# Changing a minibinder against an AMP-dependent synthetase/ligase domain-containing protein

The target is an AMP-dependent synthetase/ligase domain-containing protein from Pentapetalae.

Target sequence: MILSGENVEPSVIEEAAMRSSLIQQIVVIGQDQRRLGAIIVPNREEVSLEAKKLMSSSSSIQETEAVKKILREELRKWTWDCSFQVNGPVLVVEEAFTVDNGLMTPTMKVKRDQVSSLYRHQIEELYK

Starting binder sequence: SRASRRRRLREQIAAIIRYYGERMQRYARRLPGDPAALRRQVKILVRKMLRFIRAALRAYRRSQ

All structures and effects on binding described here are computed predictions, not measurements.

## p.Arg51Thr

With p.Arg51Thr in the binder's second helix, the target is predicted to be engaged about as well as by the starting design. Arg51 hydrogen-bonds to target Gln24, and the shorter threonine rests against that same residue instead. This hydrogen bond therefore seems dispensable, but the change brings no gain and is not kept.

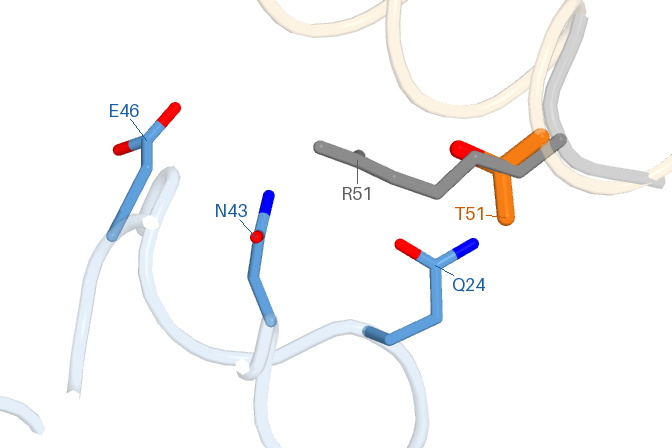
The site of p.Arg51Thr, with the old side chain gray, the new one orange, and target Gln24, Asn43 and Glu46 blue. The close-ups each come from a single predicted structure, whose polar contacts are dashed; the text goes by what most predictions agree on, which may be fewer bonds.

## p.Phe52Ser

The p.Phe52Ser mutant is expected to bind less tightly than the starting design. Phe52, in the binder's second helix, lays its ring against target Gln25, Met104 and Met108, whereas serine only grazes Met108. Flexible, nonpolar methionines fit well around aromatic rings, and a small polar residue probably leaves them uncovered. Phe52 stays.

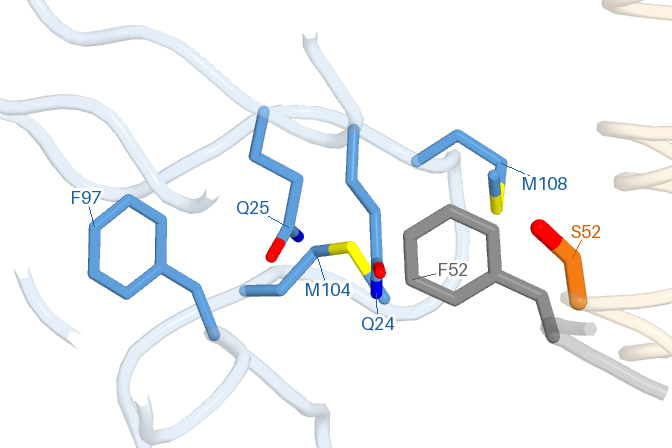
The p.Phe52Ser change beside target Gln25, Met104 and Met108.

## p.Ala15Ser, p.Ile16Arg and p.Phe52Val

Modeled here are p.Ala15Ser, p.Ile16Arg and p.Phe52Val, which together appear to impair binding severely. In the starting binder, Ala15 and Ile16 of the first helix join Phe52 around target Met108, although Ala15 only skims it. The mutant cannot be placed reliably on the target, so its contacts are unknown. Adding a charge and removing a ring may spoil this nonpolar patch. None of the changes is kept.

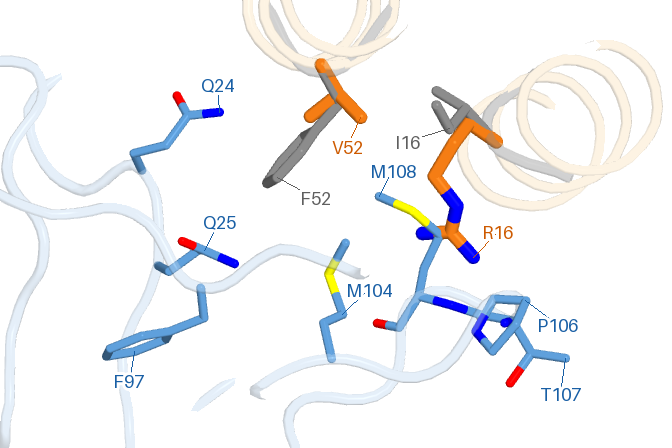
The p.Phe52Val and p.Ile16Arg changes, laid onto the earlier design's pose near target Gln25, Met104 and Met108.

## p.Gln12Asn, p.Ile44Thr and p.Phe52Trp

Combining p.Gln12Asn, p.Ile44Thr and p.Phe52Trp gives a predicted improvement on the starting design. Trp52 retains the phenylalanine's contacts with target Gln25, Met104 and Met108 and also reaches Gln24. Thr44, in the second helix, sits against target Ser21 as isoleucine does, while Asn12, in the first, gives up faint contacts with target Val99, Pro106 and Met108.

Elsewhere, binder Gln41 gains a hydrogen bond to target Arg19, and binder Arg51 settles against target Asn43. The broader ring is a plausible source of the gain, though it is not tested alone. All three changes carry forward into the best design so far.

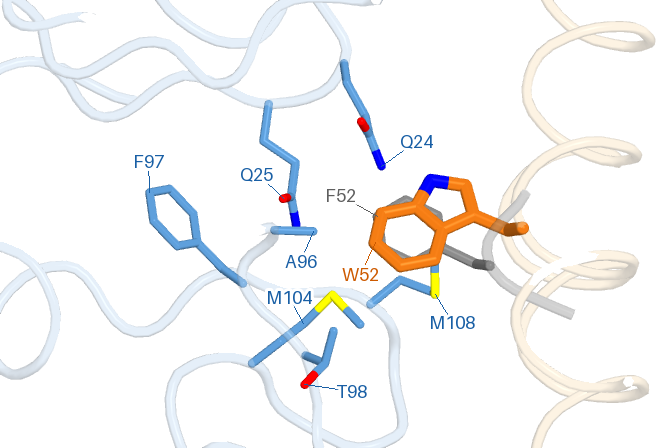
The p.Phe52Trp change among target Gln24, Gln25, Met104 and Met108.

## p.Tyr27Trp, p.Ala37Glu and p.Trp52Met

Together, p.Tyr27Trp, p.Ala37Glu and p.Trp52Met leave the binder's predicted hold looser than that of the best design so far. Met52 keeps only target Met104 from the tryptophan's partners. Binder position 27, in the first helix, meets target Arg19 with either ring, and position 37, in the second, has no lasting contact either way.

Binder Lys48 and Arg51 gain contacts with target Gln24, but binder Gln41 loses packing and a hydrogen bond to target Arg19. Reduced coverage at position 52 is a likely cost, and the mutant is set aside.

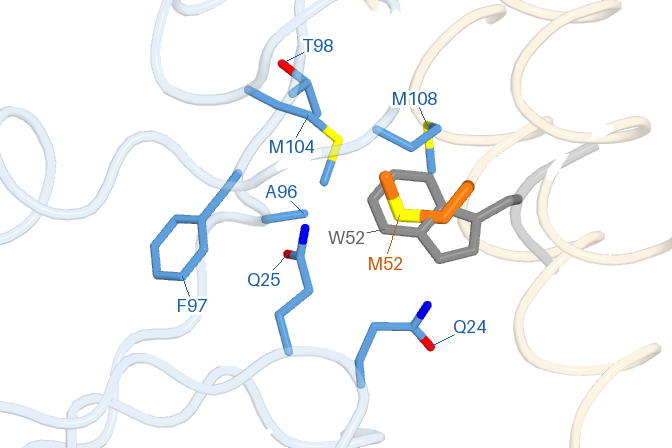
The p.Trp52Met change with target Gln24, Gln25, Met104 and Met108.

## p.Ala15Val and p.Ile16Lys

With p.Ala15Val and p.Ile16Lys in place, modeled engagement is far worse than for the best design so far, and both are dropped. No dependable binding arrangement emerges. Ile16 normally lies against target Met108, and Ala15 sits at the edge of target Pro106 and Met108. Lysine may resist being shielded from water there, or the branched valine may crowd the site.

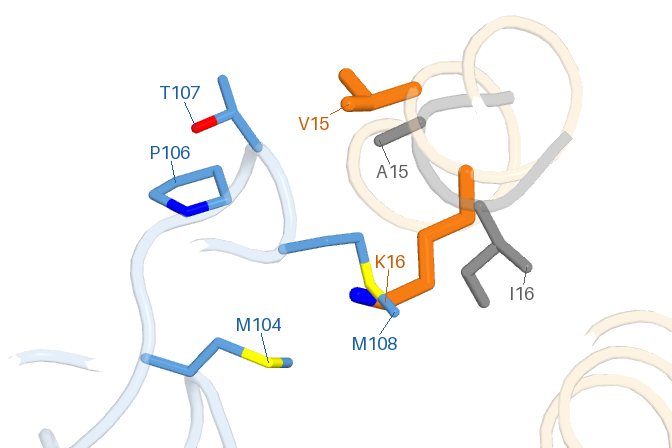
The p.Ile16Lys and p.Ala15Val changes, laid onto the earlier design's pose near target Pro106 and Met108.

## p.Ala15Leu, p.Tyr19Trp and p.Arg26Asn

The mutant carrying p.Ala15Leu, p.Tyr19Trp and p.Arg26Asn is expected to bind far less tightly than the best design so far. Before these first-helix changes, Tyr19 leans on target Met108, Ala15 lies just beside that methionine, and Arg26 brushes target Glu15. Afterward, the binder's placement is uncertain. Larger side chains could overfill the space around Met108, and losing a positive charge near Glu15 could add to the cost. The mutant is discarded.

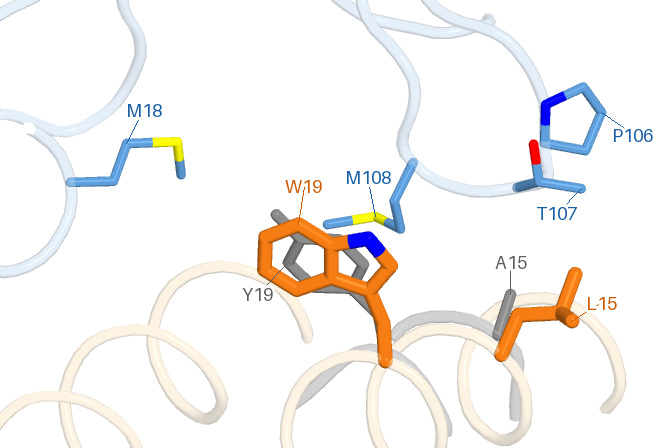
The p.Tyr19Trp and p.Ala15Leu changes near target Met18, Pro106 and Met108.

## p.Lys48Leu and p.Arg51Met

This model pairs p.Lys48Leu with p.Arg51Met, and binding appears greatly impaired. In the best design so far, Lys48 of the second helix hydrogen-bonds to the backbone of target Met18, Ser20 and Ile23, while Arg51 bonds to target Asn43. A lysine's charged tip suits a cluster of backbone carbonyl oxygens. Neither new side chain can donate such bonds, which may explain why no convincing complex forms. Both original residues stay.

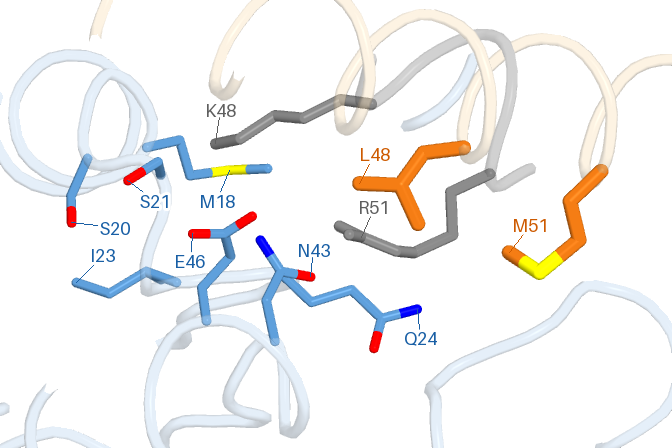
The p.Lys48Leu and p.Arg51Met changes with target Met18, Ser20, Ile23 and Asn43.

## p.Tyr27Trp, p.Ala36Val and p.Trp52Met

The set p.Tyr27Trp, p.Ala36Val and p.Trp52Met is a predicted regression from the best design so far and is not kept. Met52 again reaches only target Met104, Trp27 meets target Arg19, and position 36 in the second helix makes no regular contact before or after. Binder Tyr20 and Lys48 gain hydrogen bonds to target Gln24, while binder Gln41 loses one to Arg19. The repeat suggests that methionine replaces the broad ring poorly, although both Met52 mutants also carry Trp27.

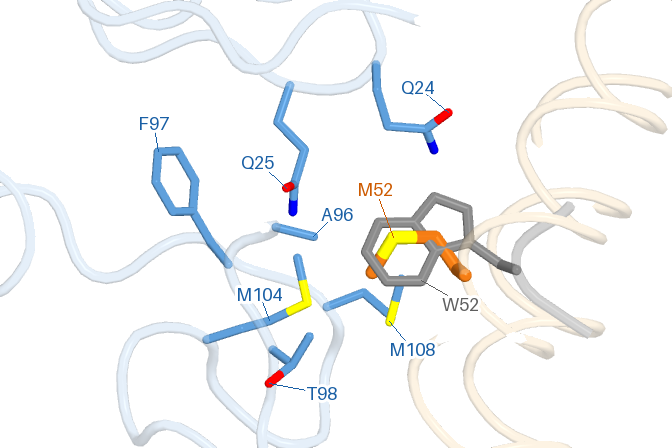
The p.Trp52Met change beside target Gln25, Met104 and Met108.

## p.Arg23Met and p.Tyr27Trp

Together, p.Arg23Met and p.Tyr27Trp leave the predicted hold tighter than that of the best design so far. In the first helix, Met23 gives up the arginine's salt bridge to target Glu15 and only brushes target Met18. Trp27, however, spreads across target Glu15, Ala16 and Arg19, where tyrosine covers just Arg19.

Binder Arg26 now lies against Glu15 and binder Arg30 forms a salt bridge with it, so neighbors seem to make up for the lost charge pair. Both changes carry forward. Trp27 also appears in two losing mutants, a reminder that a combination's outcome does not settle the worth of each member.

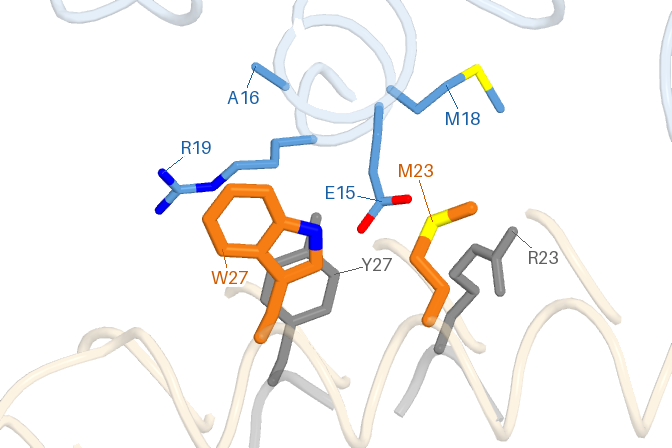
The p.Tyr27Trp and p.Arg23Met changes with target Glu15, Ala16, Met18 and Arg19.

## p.Tyr20Phe and p.Arg26Gln

With p.Tyr20Phe and p.Arg26Gln in the first helix, predicted engagement is far worse than for the best design so far. Phe20 presses on target Met18, which tyrosine only skims, but Gln26 loses the arginine's packing and salt bridge with target Glu15. Binder Arg30 also loses its bridge, and binder Trp27 leaves target Glu15 and Ala16. New contacts with target Met18, Asp100 and Met108 apparently cannot offset the disruption around Glu15. Neither change is kept.

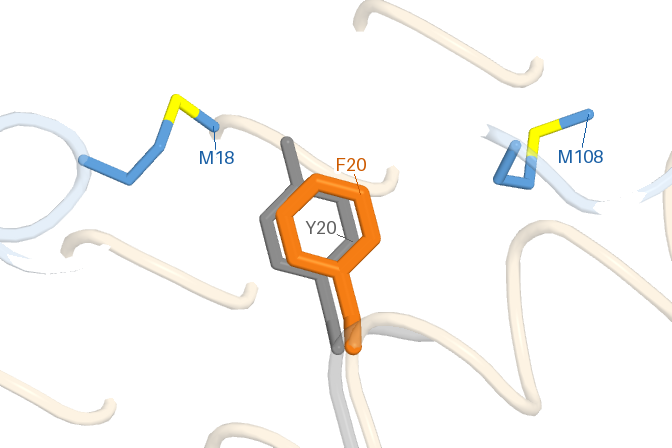
The p.Tyr20Phe change near target Met18 and Met108.

## p.Ala15Arg, p.Tyr20Asn and p.Met23Phe

The mutant with p.Ala15Arg, p.Tyr20Asn and p.Met23Phe is expected to bind far less tightly than the best design so far and is dropped. The original residues make only glancing contacts, spread over target Met18, Pro106 and Met108, and the mutant has no trustworthy placement, so contacts do not explain the loss. One possibility is that binder position 15 has little room for anything larger than alanine.

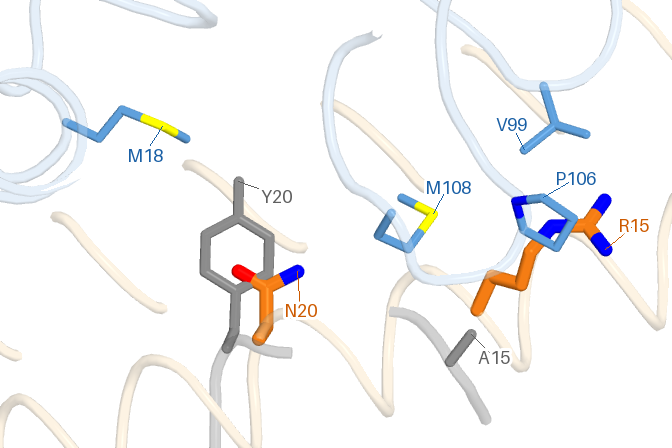
The p.Ala15Arg and p.Tyr20Asn changes near target Met18, Pro106 and Met108.

## p.Arg26Phe, p.Leu31Met and p.Arg51Ser

Modeled in this case are p.Arg26Phe, p.Leu31Met and p.Arg51Ser, which appear to impair binding. Phe26 loses the arginine's grip on target Glu15, and binder Trp27 and Arg30 let go of that residue too. Ser51 forfeits a hydrogen bond to target Asn43 and a salt bridge to target Glu46. Position 31, in the binder's loop, grazes target Arg19 either way. Lost charge pairing on both helices is a reasonable explanation, and the best design so far stands.

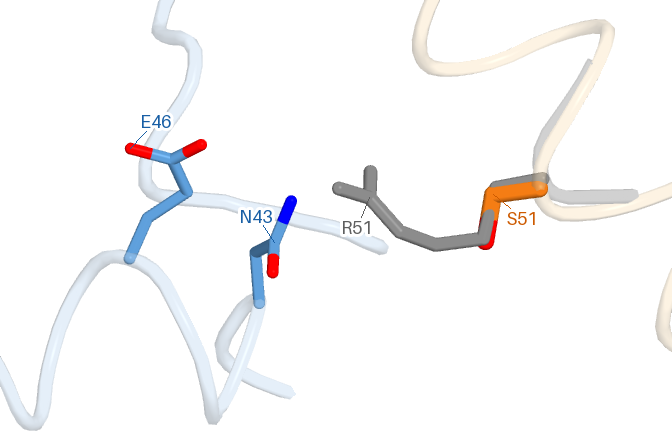
The p.Arg51Ser change beside target Asn43 and Glu46.

## p.Tyr20Phe and p.Arg30Tyr

Pairing p.Tyr20Phe with p.Arg30Tyr gives a large predicted regression from the best design so far. Neither new side chain holds a steady contact, and the salt bridge from binder position 30 to target Glu15 disappears. Binder Trp27 trades target Ala16 for Met18, while binder Lys48 and Arg51 add contacts with target Met18 and Gln24, respectively.

The lost bridge may be responsible, but both Phe20 mutants fare very poorly, so the Tyr20 hydroxyl could also matter. Both changes are discarded.

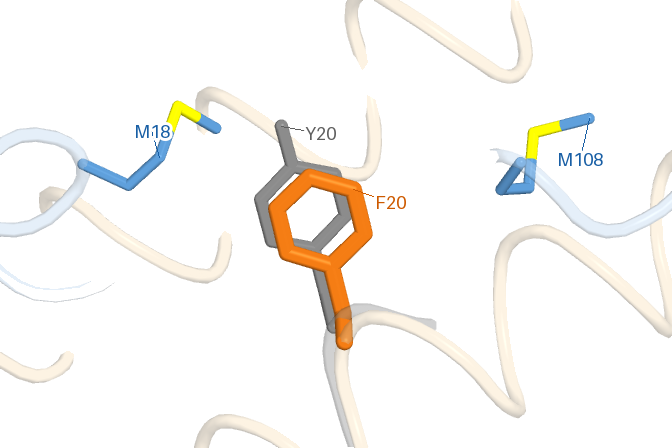
The p.Tyr20Phe change with target Met18 and Met108.

## p.Gln41Val

On its own, p.Gln41Val leaves the predicted hold tighter than that of the best design so far, and it carries forward. Gln41, in the second helix, lies against target Arg19 and hydrogen-bonds to it, including to its backbone. Valine keeps only the packing, while binder Trp52 gains contact with target Thr98.

Here the gain belongs to a single change, though its cause is uncertain. Interface hydrogen bonds replace bonds to water and can bring little net benefit, so a compact nonpolar group against the arginine's hydrocarbon stem may serve better.

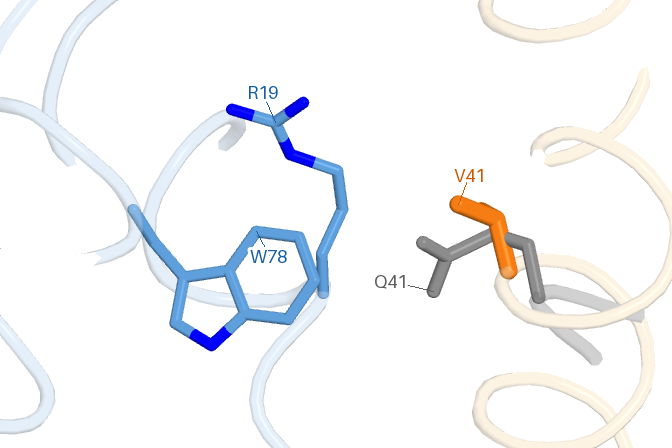
The p.Gln41Val change near target Arg19 and Trp78.

## p.Leu45Val and p.Lys48Leu

With p.Leu45Val and p.Lys48Leu in the second helix, modeled engagement is far worse than for the best design so far, with no reliable arrangement of the complex. Leu45 has only a marginal contact with target Met18 to lose, whereas Lys48 supplies the bonds to the backbone of target Met18, Ser20 and Ile23. Both Leu48 mutants fail alike, suggesting that the lysine is an anchor, though it is never changed alone. Neither change is kept.

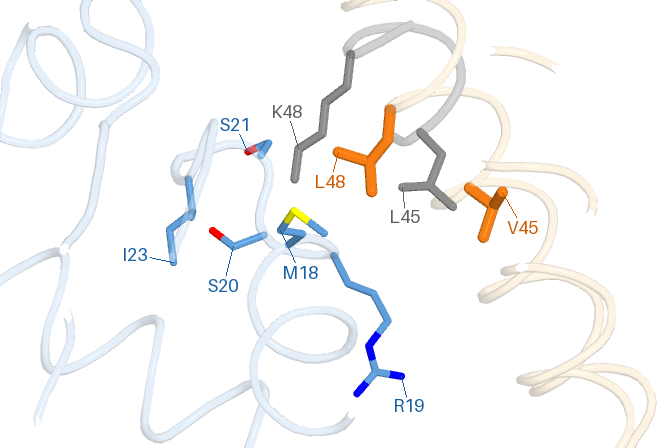
The p.Lys48Leu and p.Leu45Val changes beside target Met18, Ser20 and Ile23.

## p.Tyr19Ile, p.Arg30Phe and p.Arg51Tyr

The mutant with p.Tyr19Ile, p.Arg30Phe and p.Arg51Tyr is expected to bind far less tightly than the best design so far and is set aside. Ile19 still meets target Met108, and position 51 shifts from target Asn43 to Gln24. Phe30 loses the salt bridge to target Glu15 and finds no replacement. New contacts with target Trp78, Pro106 and Thr107 do not rescue the design. As with Tyr30, the missing positive charge is a plausible contributor.

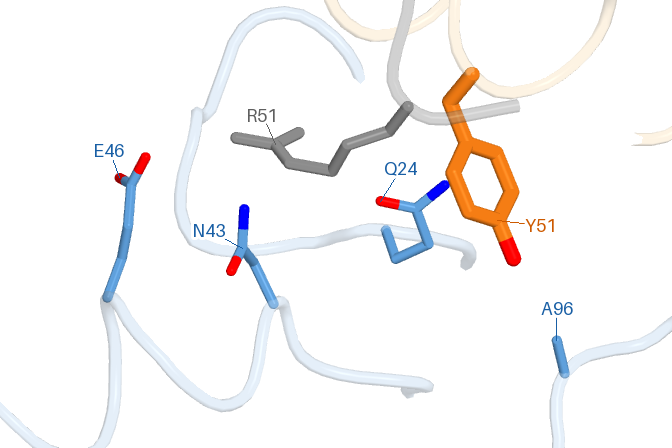
The p.Arg51Tyr change among target Gln24, Asn43 and Glu46.

## The final design

The best design overall carries p.Gln12Asn, p.Arg23Met, p.Tyr27Trp, p.Gln41Val, p.Ile44Thr and p.Phe52Trp. Its interface is modeled with confidence, and it is predicted to bind far better than the starting design.

Final binder sequence: SRASRRRRLRENIAAIIRYYGEMMQRWARRLPGDPAALRRVVKTLVRKMLRWIRAALRAYRRSQ

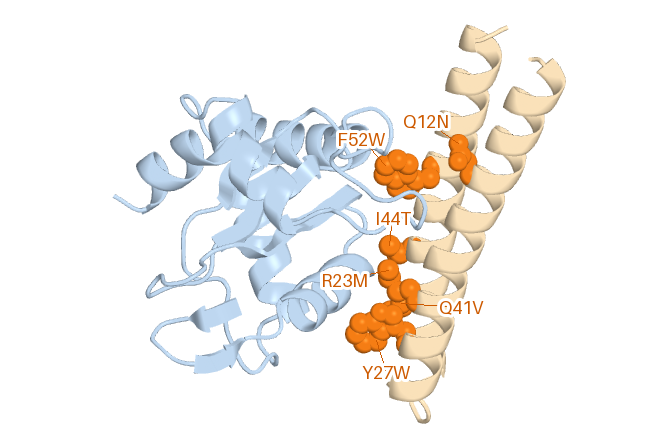
The whole final complex, with the target pale blue, the binder pale orange and side chains that differ from the start as orange spheres.

## What this target wants from a binder

The predictions favor nonpolar cover over target Met104 and Met108. A large aromatic residue at binder position 52, tryptophan in the best design, spans both, while binder Ile16 and Tyr19 flank Met108. Around target Glu15, they favor arginines at binder positions 26 and 30, with Met23 alongside and Trp27 extending to target Ala16 and Arg19.

On the binder's second helix, they favor Lys48 bonded to the target backbone and Val41 against target Arg19. Binder Arg47 pairs with target Glu46 but is never varied, and position 51 tolerates threonine, at least in the starting design.

The predictions disfavor smaller side chains at binder position 52, positive charge at 16, added bulk at 15, and loss of Tyr20, Arg26, Arg30 or Lys48. Most of these warnings come from combined changes, so they are firmer for each patch than for any single residue.